# Minibinder design against a mycobacterial hydrolase

The target was 2-hydroxy-6-oxo-6-phenylhexa-2,4-dienoate hydrolase from Mycobacterium.

Target sequence: MGNSLGGGTAVRFALDYPARAGRLVLMGPGGLSINLFAPDPTEGVKRLSKFSVAPTRENLEAFLRVMVYDKNLITPELVDQRFALASTPESLTATRAMGKSFAGADFEAGMMWREVYRLRQPVLLIWGREDRVNPLDGALVALKTIPRAQLHVFGQCGHWVQVEKFDEFNKLTIEFLGGGR

Starting minibinder: SDYIKNLILFGDFYTAMMEYMDENEPGEYTLTANEDGSILTLKREDGDQKIVADFNTNTVEIR

Every structure and outcome here is a computed prediction, with no laboratory measurement behind it.

## 1. Positions 31 and 40

With p.Leu31Ile/p.Leu40Ala, predicted affinity fell sharply against the starting design, which remained the incumbent. Binder Leu31, in the first strand, had paired its backbone with target Leu151 and rested against Leu151 and Val153. Binder Leu40, in the second strand, had grazed target Leu143. The mutant had no reliable placement. Earlier side-chain branching at 31 or lost bulk at 40 may have spoiled the fit.

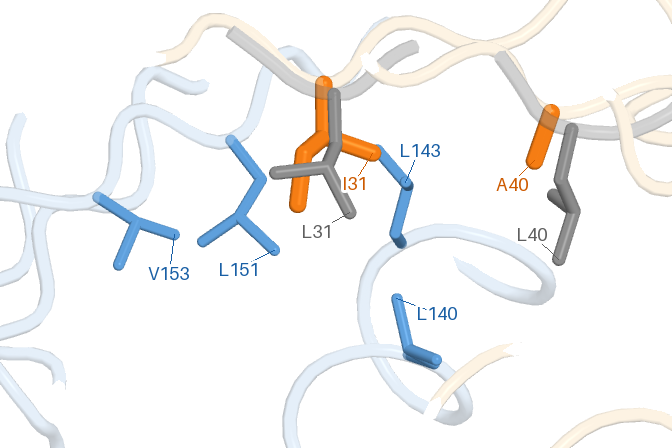
The p.Leu31Ile/p.Leu40Ala changes near target Leu143, Leu151 and Val153, with old side chains in gray, new ones in orange and target residues in blue. The close-ups each come from a single predicted structure, whose polar contacts are dashed; the discussion ignores those that don't recur across predictions.

## 2. Positions 13 and 28

Computed binding went far down with p.Phe13Trp/p.Glu28Pro. Binder Phe13, in the first helix, had touched target Leu140, while Glu28, in the first strand, had hydrogen-bonded to target His152 and lain against Phe154. No dependable complex emerged. Proline may have distorted the strand, or tryptophan crowded the helix face.

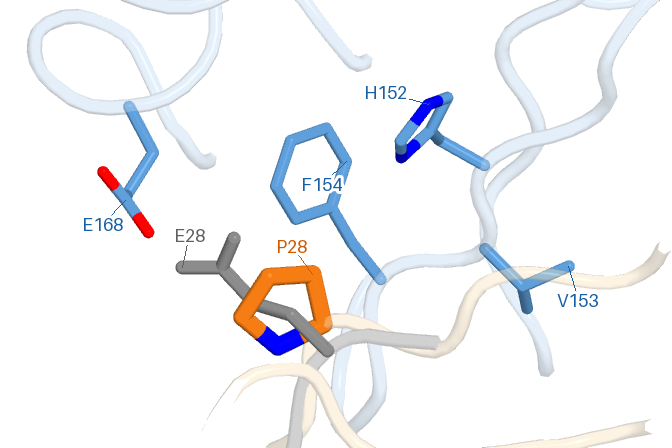
The p.Glu28Pro change beside target His152, Val153, Phe154 and Glu168.

## 3. Positions 26 and 28

The p.Pro26Tyr/p.Glu28Lys mutant was predicted to weaken binding. Binder Pro26, in the loop after the first helix, had only brushed target Gln156. Lysine at 28 removed a negative charge near target Glu168, yet the binder's position became uncertain. Losing the glutamate's bond to target His152, or the proline's rigidity, may have outweighed any relief from repulsion.

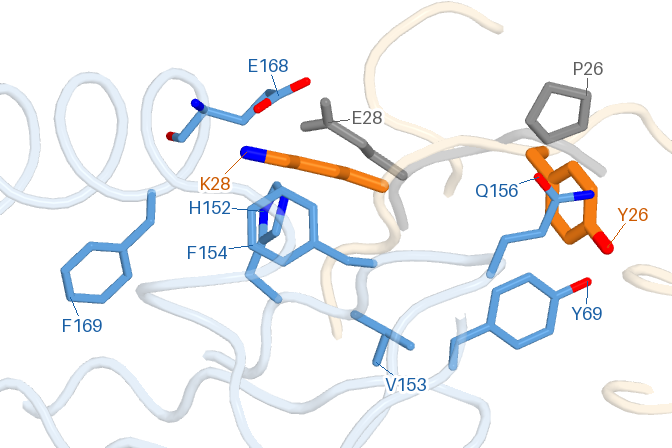
The p.Pro26Tyr/p.Glu28Lys mutant laid onto the incumbent's pose, near target His152, Phe154, Gln156 and Glu168.

## 4. Position 40

On its own, p.Leu40Trp lowered predicted affinity steeply. Binder Leu40 had made only glancing contact with target Leu143, but tryptophan left the complex without a trustworthy arrangement. A light contact need not mean spare room: the large ring may have fitted neither the interface nor the binder's own fold.

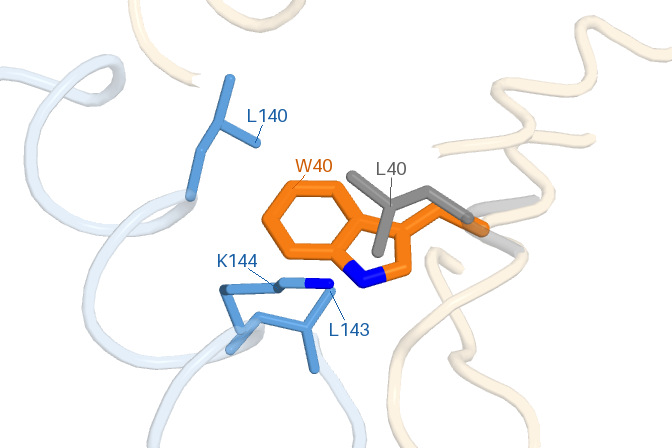
The p.Leu40Trp change beside target Leu140, Leu143 and Lys144.

## 5. Positions 25 and 29

Predicted affinity fell a long way with p.Glu25Ala/p.Tyr29Arg. Binder Glu25 had lain along target loop residues Gly155 and Gln156. Binder Tyr29 had both paired its backbone with target Val153 and covered that side chain. The mutant could not be placed with confidence. Arginine probably made a poor cover for valine, although the shortened loop residue could also have mattered.

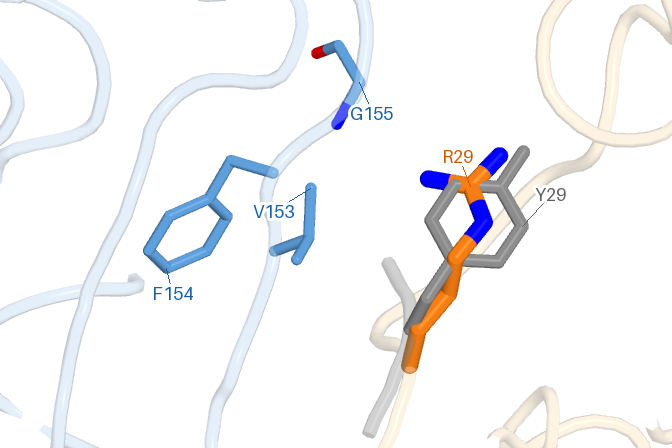
The p.Tyr29Arg change laid onto the incumbent's pose, by target Val153, Phe154 and Gly155.

## 6. Position 22

The single change p.Asp22Phe was predicted to weaken binding greatly. Binder Asp22, late in the first helix, had formed a salt bridge with target Arg129. Phenylalanine could not supply that charge pairing, and no convincing bound structure remained, suggesting that the acid helped hold this end of the helix on the target.

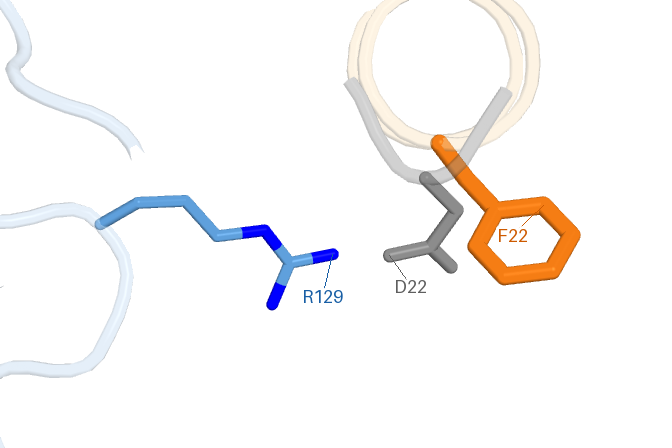
The p.Asp22Phe change laid onto the incumbent's pose, next to target Arg129.

## 7. Positions 25 and 40

For p.Glu25Leu/p.Leu40Trp, computed binding went down heavily. Binder Glu25 had bordered target Gly155 and Gln156, and Leu40 had skimmed target Leu143; the mutant's placement was unresolved. Because tryptophan at 40 had already caused a large drop alone, this revealed little about leucine at 25.

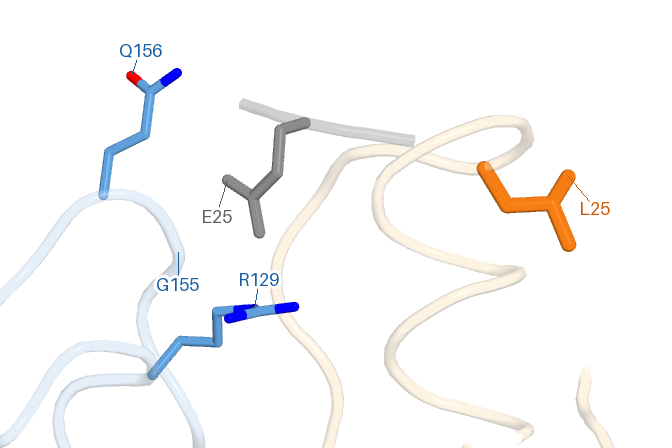
The p.Glu25Leu change laid onto the incumbent's pose, near target Arg129, Gly155 and Gln156.

## 8. Positions 22 and 33

A large fall in predicted affinity followed p.Asp22Ser/p.Ala33Gly, and the starting design stayed the incumbent. Serine removed the charge that binder Asp22 had offered target Arg129, while glycine removed the methyl with which Ala33, in the first strand, had grazed target Leu143. No reliable complex was found. As with phenylalanine at 22, the missing salt bridge was a plausible cause, though glycine may also have loosened the strand.

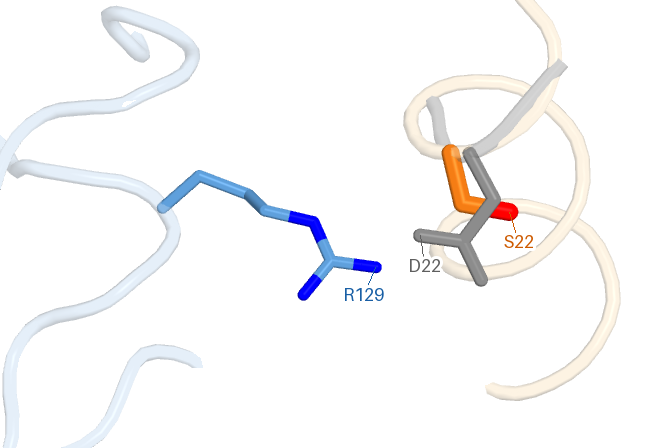
The p.Asp22Ser change laid onto the incumbent's pose, facing target Arg129.

## 9. Positions 17 and 23

With p.Met17Ile/p.Glu23Ala, predicted affinity rose, and the mutant became the incumbent. Both positions lay in the first helix. Binder Met17 had reached target Leu136 and Leu140, whereas Ile17 touched only Leu140, and binder Met21 also lost Leu136. Position 23 had no lasting contact in either form. The contacts did not explain the gain; a less flexible side chain at 17 or alanine's preference for helices might have helped.

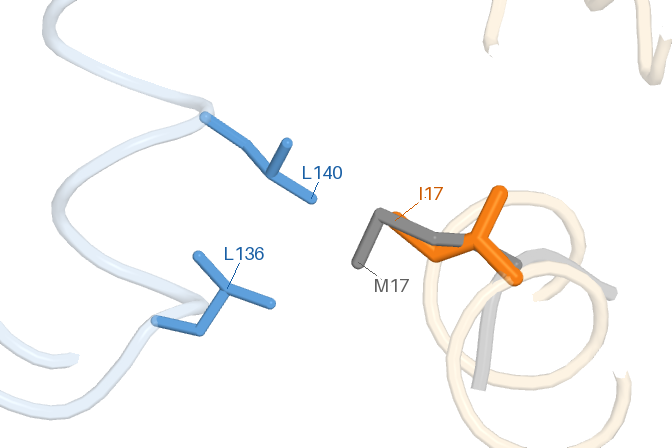
The p.Met17Ile change beside target Leu136 and Leu140.

## 10. Positions 17 and 37

The p.Ile17Leu/p.Gly37Val pair sent computed binding far down. Binder Ile17 had rested on target Leu140, and the backbone of binder Gly37, in a loop, had hydrogen-bonded to target Lys144. The mutant lacked a credible placement. Glycine permits backbone angles that valine resists, making the loop a likely source of trouble, though the changes were not tested separately.

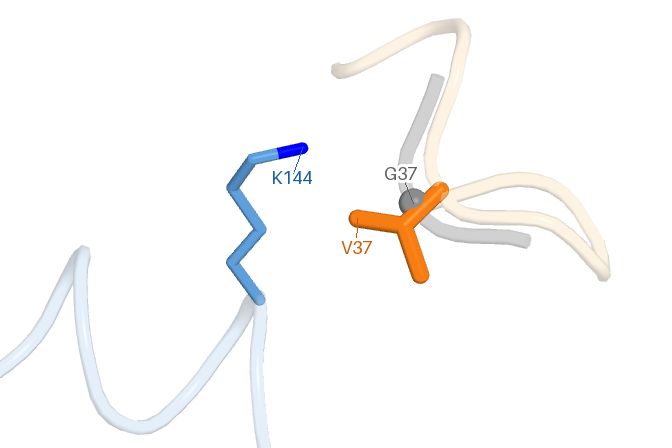
The p.Gly37Val change laid onto the incumbent's pose, near target Lys144.

## 11. Position 11

The change p.Gly11Arg was predicted to strengthen binding and was carried forward. Binder Gly11, in the first helix, had scarcely reached target Phe37, but arginine lay against the ring. Its long side chain probably added useful contact with this aromatic surface, and replacing glycine may also have steadied the helix.

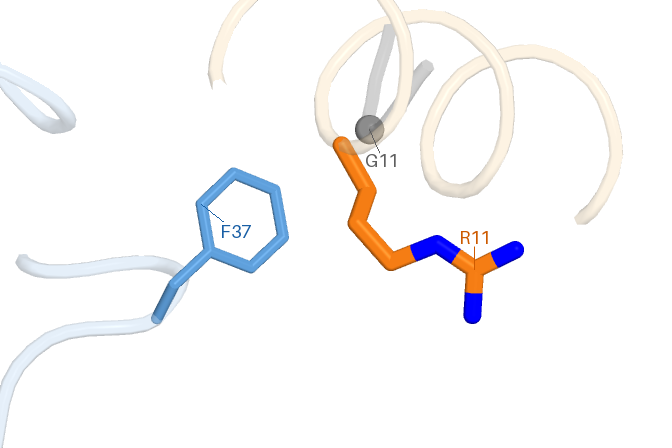
The p.Gly11Arg change next to target Phe37.

## 12. Position 18

Predicted affinity fell markedly with p.Met18Gln, so the incumbent kept its methionine. Binder Met18, in the first helix, had leaned on target Arg129. Glutamine is similar in length but polar, and this mutant gave no dependable structure in which to see what it did. The contacts left the size of the drop unexplained.

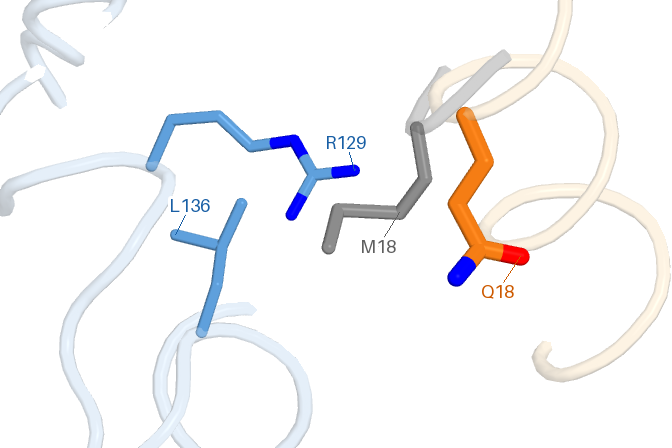
The p.Met18Gln change laid onto the incumbent's pose, by target Arg129 and Leu136.

## 13. Positions 45 and 46

Computed binding went up with p.Glu45Val/p.Asp46Gly, giving a new incumbent. In this binder loop, Glu45 had lain against target His152, which Val45 only brushed. Neither residue at 46 held a steady target contact. The contacts therefore offered no explanation, although shedding negative charge or easing the turn with glycine could have helped.

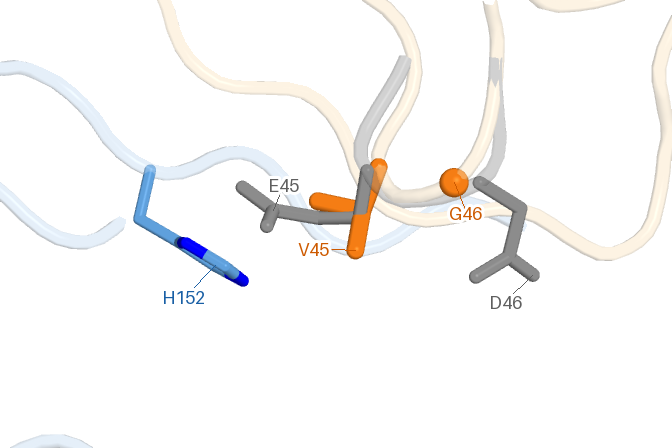
The p.Glu45Val/p.Asp46Gly changes near target His152.

## 14. Positions 21 and 30

The p.Met21Leu/p.Thr30Arg mutant was predicted to weaken binding severely. Binder Met21 had spanned target Arg129 and Val153 from the first helix, while Thr30, in the first strand, had lightly touched target Leu151 and His152. The bound arrangement became uncertain. Leucine may have lacked methionine's reach and flexibility, or arginine may have crowded the paired strands.

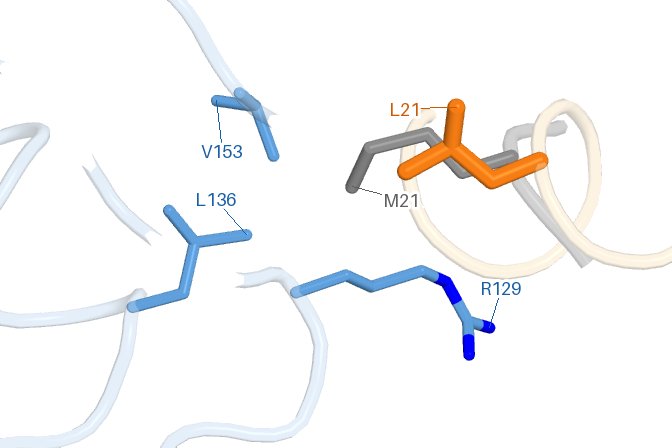
The p.Met21Leu change among target Arg129, Leu136 and Val153.

## 15. Positions 6 and 18

Predicted affinity rose with p.Asn6Asp/p.Met18Gln, and both changes joined the incumbent. Binder position 6, in the first helix, had no steady target contact before or after. Where Met18 had simply rested on target Arg129, Gln18 hydrogen-bonded to it through both side chain and backbone. Binder Glu25 gained a salt bridge to Arg129 and traded its loose contact with target Gln156 for a hydrogen bond to that residue's backbone. Binder Leu31 reached target Leu143, and binder Asp22 no longer sat close to the like charge of target Glu130.

This polar network plausibly supported the gain. However, the same glutamine had lowered computed binding sharply in mutant 12, which lacked Asp6, Val45 and Gly46. Its value apparently depended on the surrounding sequence, and it could not take the credit alone.

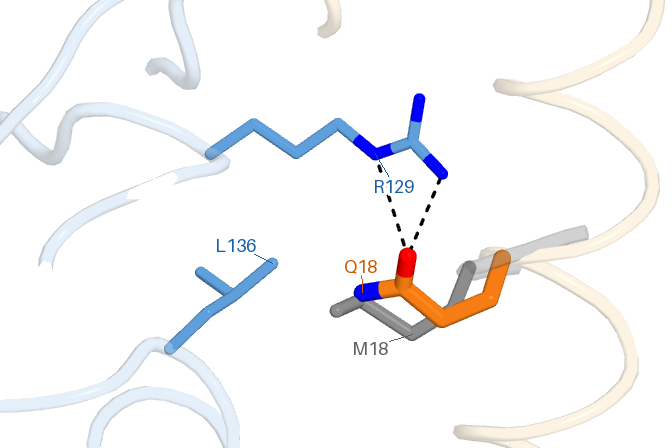
The p.Met18Gln change beside target Arg129 and Leu136.

## 16. Position 18

With p.Gln18Tyr, computed binding went down, and glutamine stayed. Binder Tyr18 kept the backbone hydrogen bond to target Arg129 and lay against Arg129 and Leu136, but the side-chain hydrogen bond disappeared. Binder Glu25 also lost its salt bridge to Arg129 and its bond to the target Gln156 backbone. Added nonpolar contact seemingly did not repay the disrupted polar network.

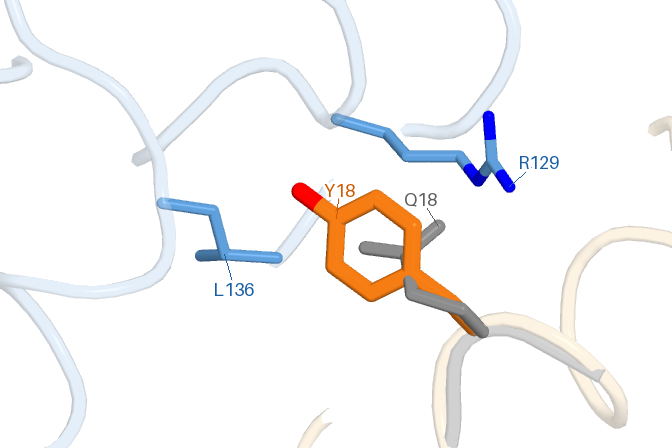
The p.Gln18Tyr change beside target Arg129 and Leu136.

## 17. Position 29

The change p.Tyr29Gln brought a large fall in predicted affinity and was not kept. Binder Gln29 preserved the backbone pairing with target Val153 but no longer covered its side chain, and binder Glu25 lost its bond to the target Gln156 backbone. Strand pairing alone appeared insufficient. The aromatic ring probably mattered, consistent with the drop in the mutant carrying arginine here.

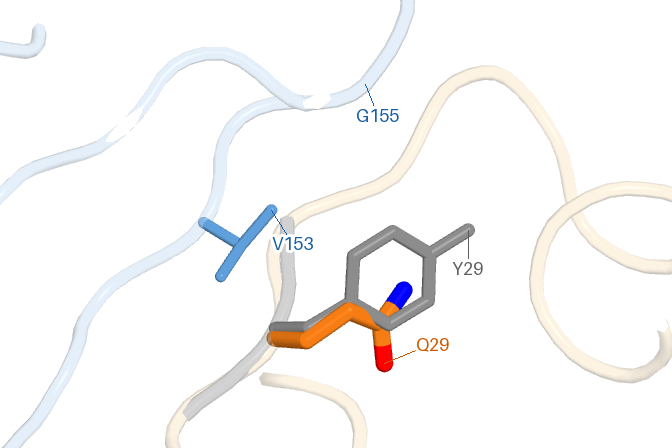
The p.Tyr29Gln change near target Val153 and Gly155.

## The final design and what the target wants

The best design was mutant 15, carrying p.Asn6Asp/p.Gly11Arg/p.Met17Ile/p.Met18Gln/p.Glu23Ala/p.Glu45Val/p.Asp46Gly. Its predicted affinity was far above that of the start, and its interface was modelled with confidence.

Final minibinder: SDYIKDLILFRDFYTAIQEYMDANEPGEYTLTANEDGSILTLKRVGGDQKIVADFNTNTVEIR

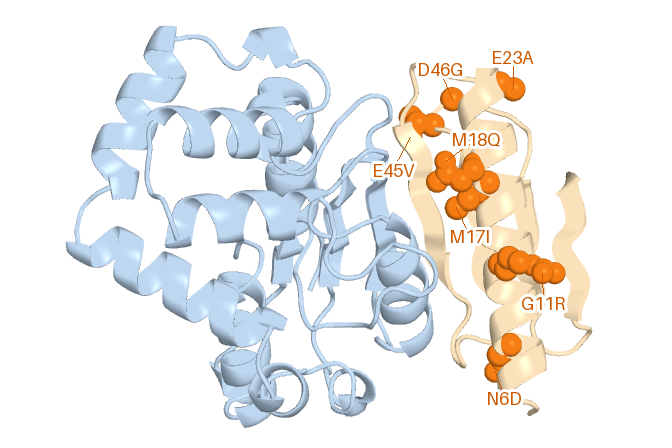
The whole final complex, with the target in pale blue, the binder in pale orange and side chains that differ from the start as orange spheres.

The predictions favored a helix with a nonpolar face. Binder Phe10, Phe13, Tyr14 and Ile17 gathered around target Leu140, with Tyr14 and Arg11 against target Phe37. Arginine in place of glycine at 11 was the only improvement traced to a single change.

Around target Arg129, they favored acids at binder 22 and 25, methionine at 21 and, in the final sequence context, glutamine at 18. Along the target's strand, binder Gly27, Tyr29 and Leu31 paired their backbones with target Gly155, Val153 and Leu151. Position 29 appeared to need its ring as well, and binder Glu28 bonded to target His152 despite nearby Glu168. Binder Leu31, Ala33 and Leu40 supplied modest nonpolar side chains for target Leu143, while the Gly37 backbone and Phe55 met target Lys144.

The clearest changes for a binder to avoid, on these predictions, were tryptophan at 40, phenylalanine in place of the acid at 22, glutamine at 29 and tyrosine at 18. Substitutions at 13, 21, 25, 26, 28, 30, 31, 33 and 37, and leucine at 17, lowered computed binding only in paired changes, so the case against each was less certain.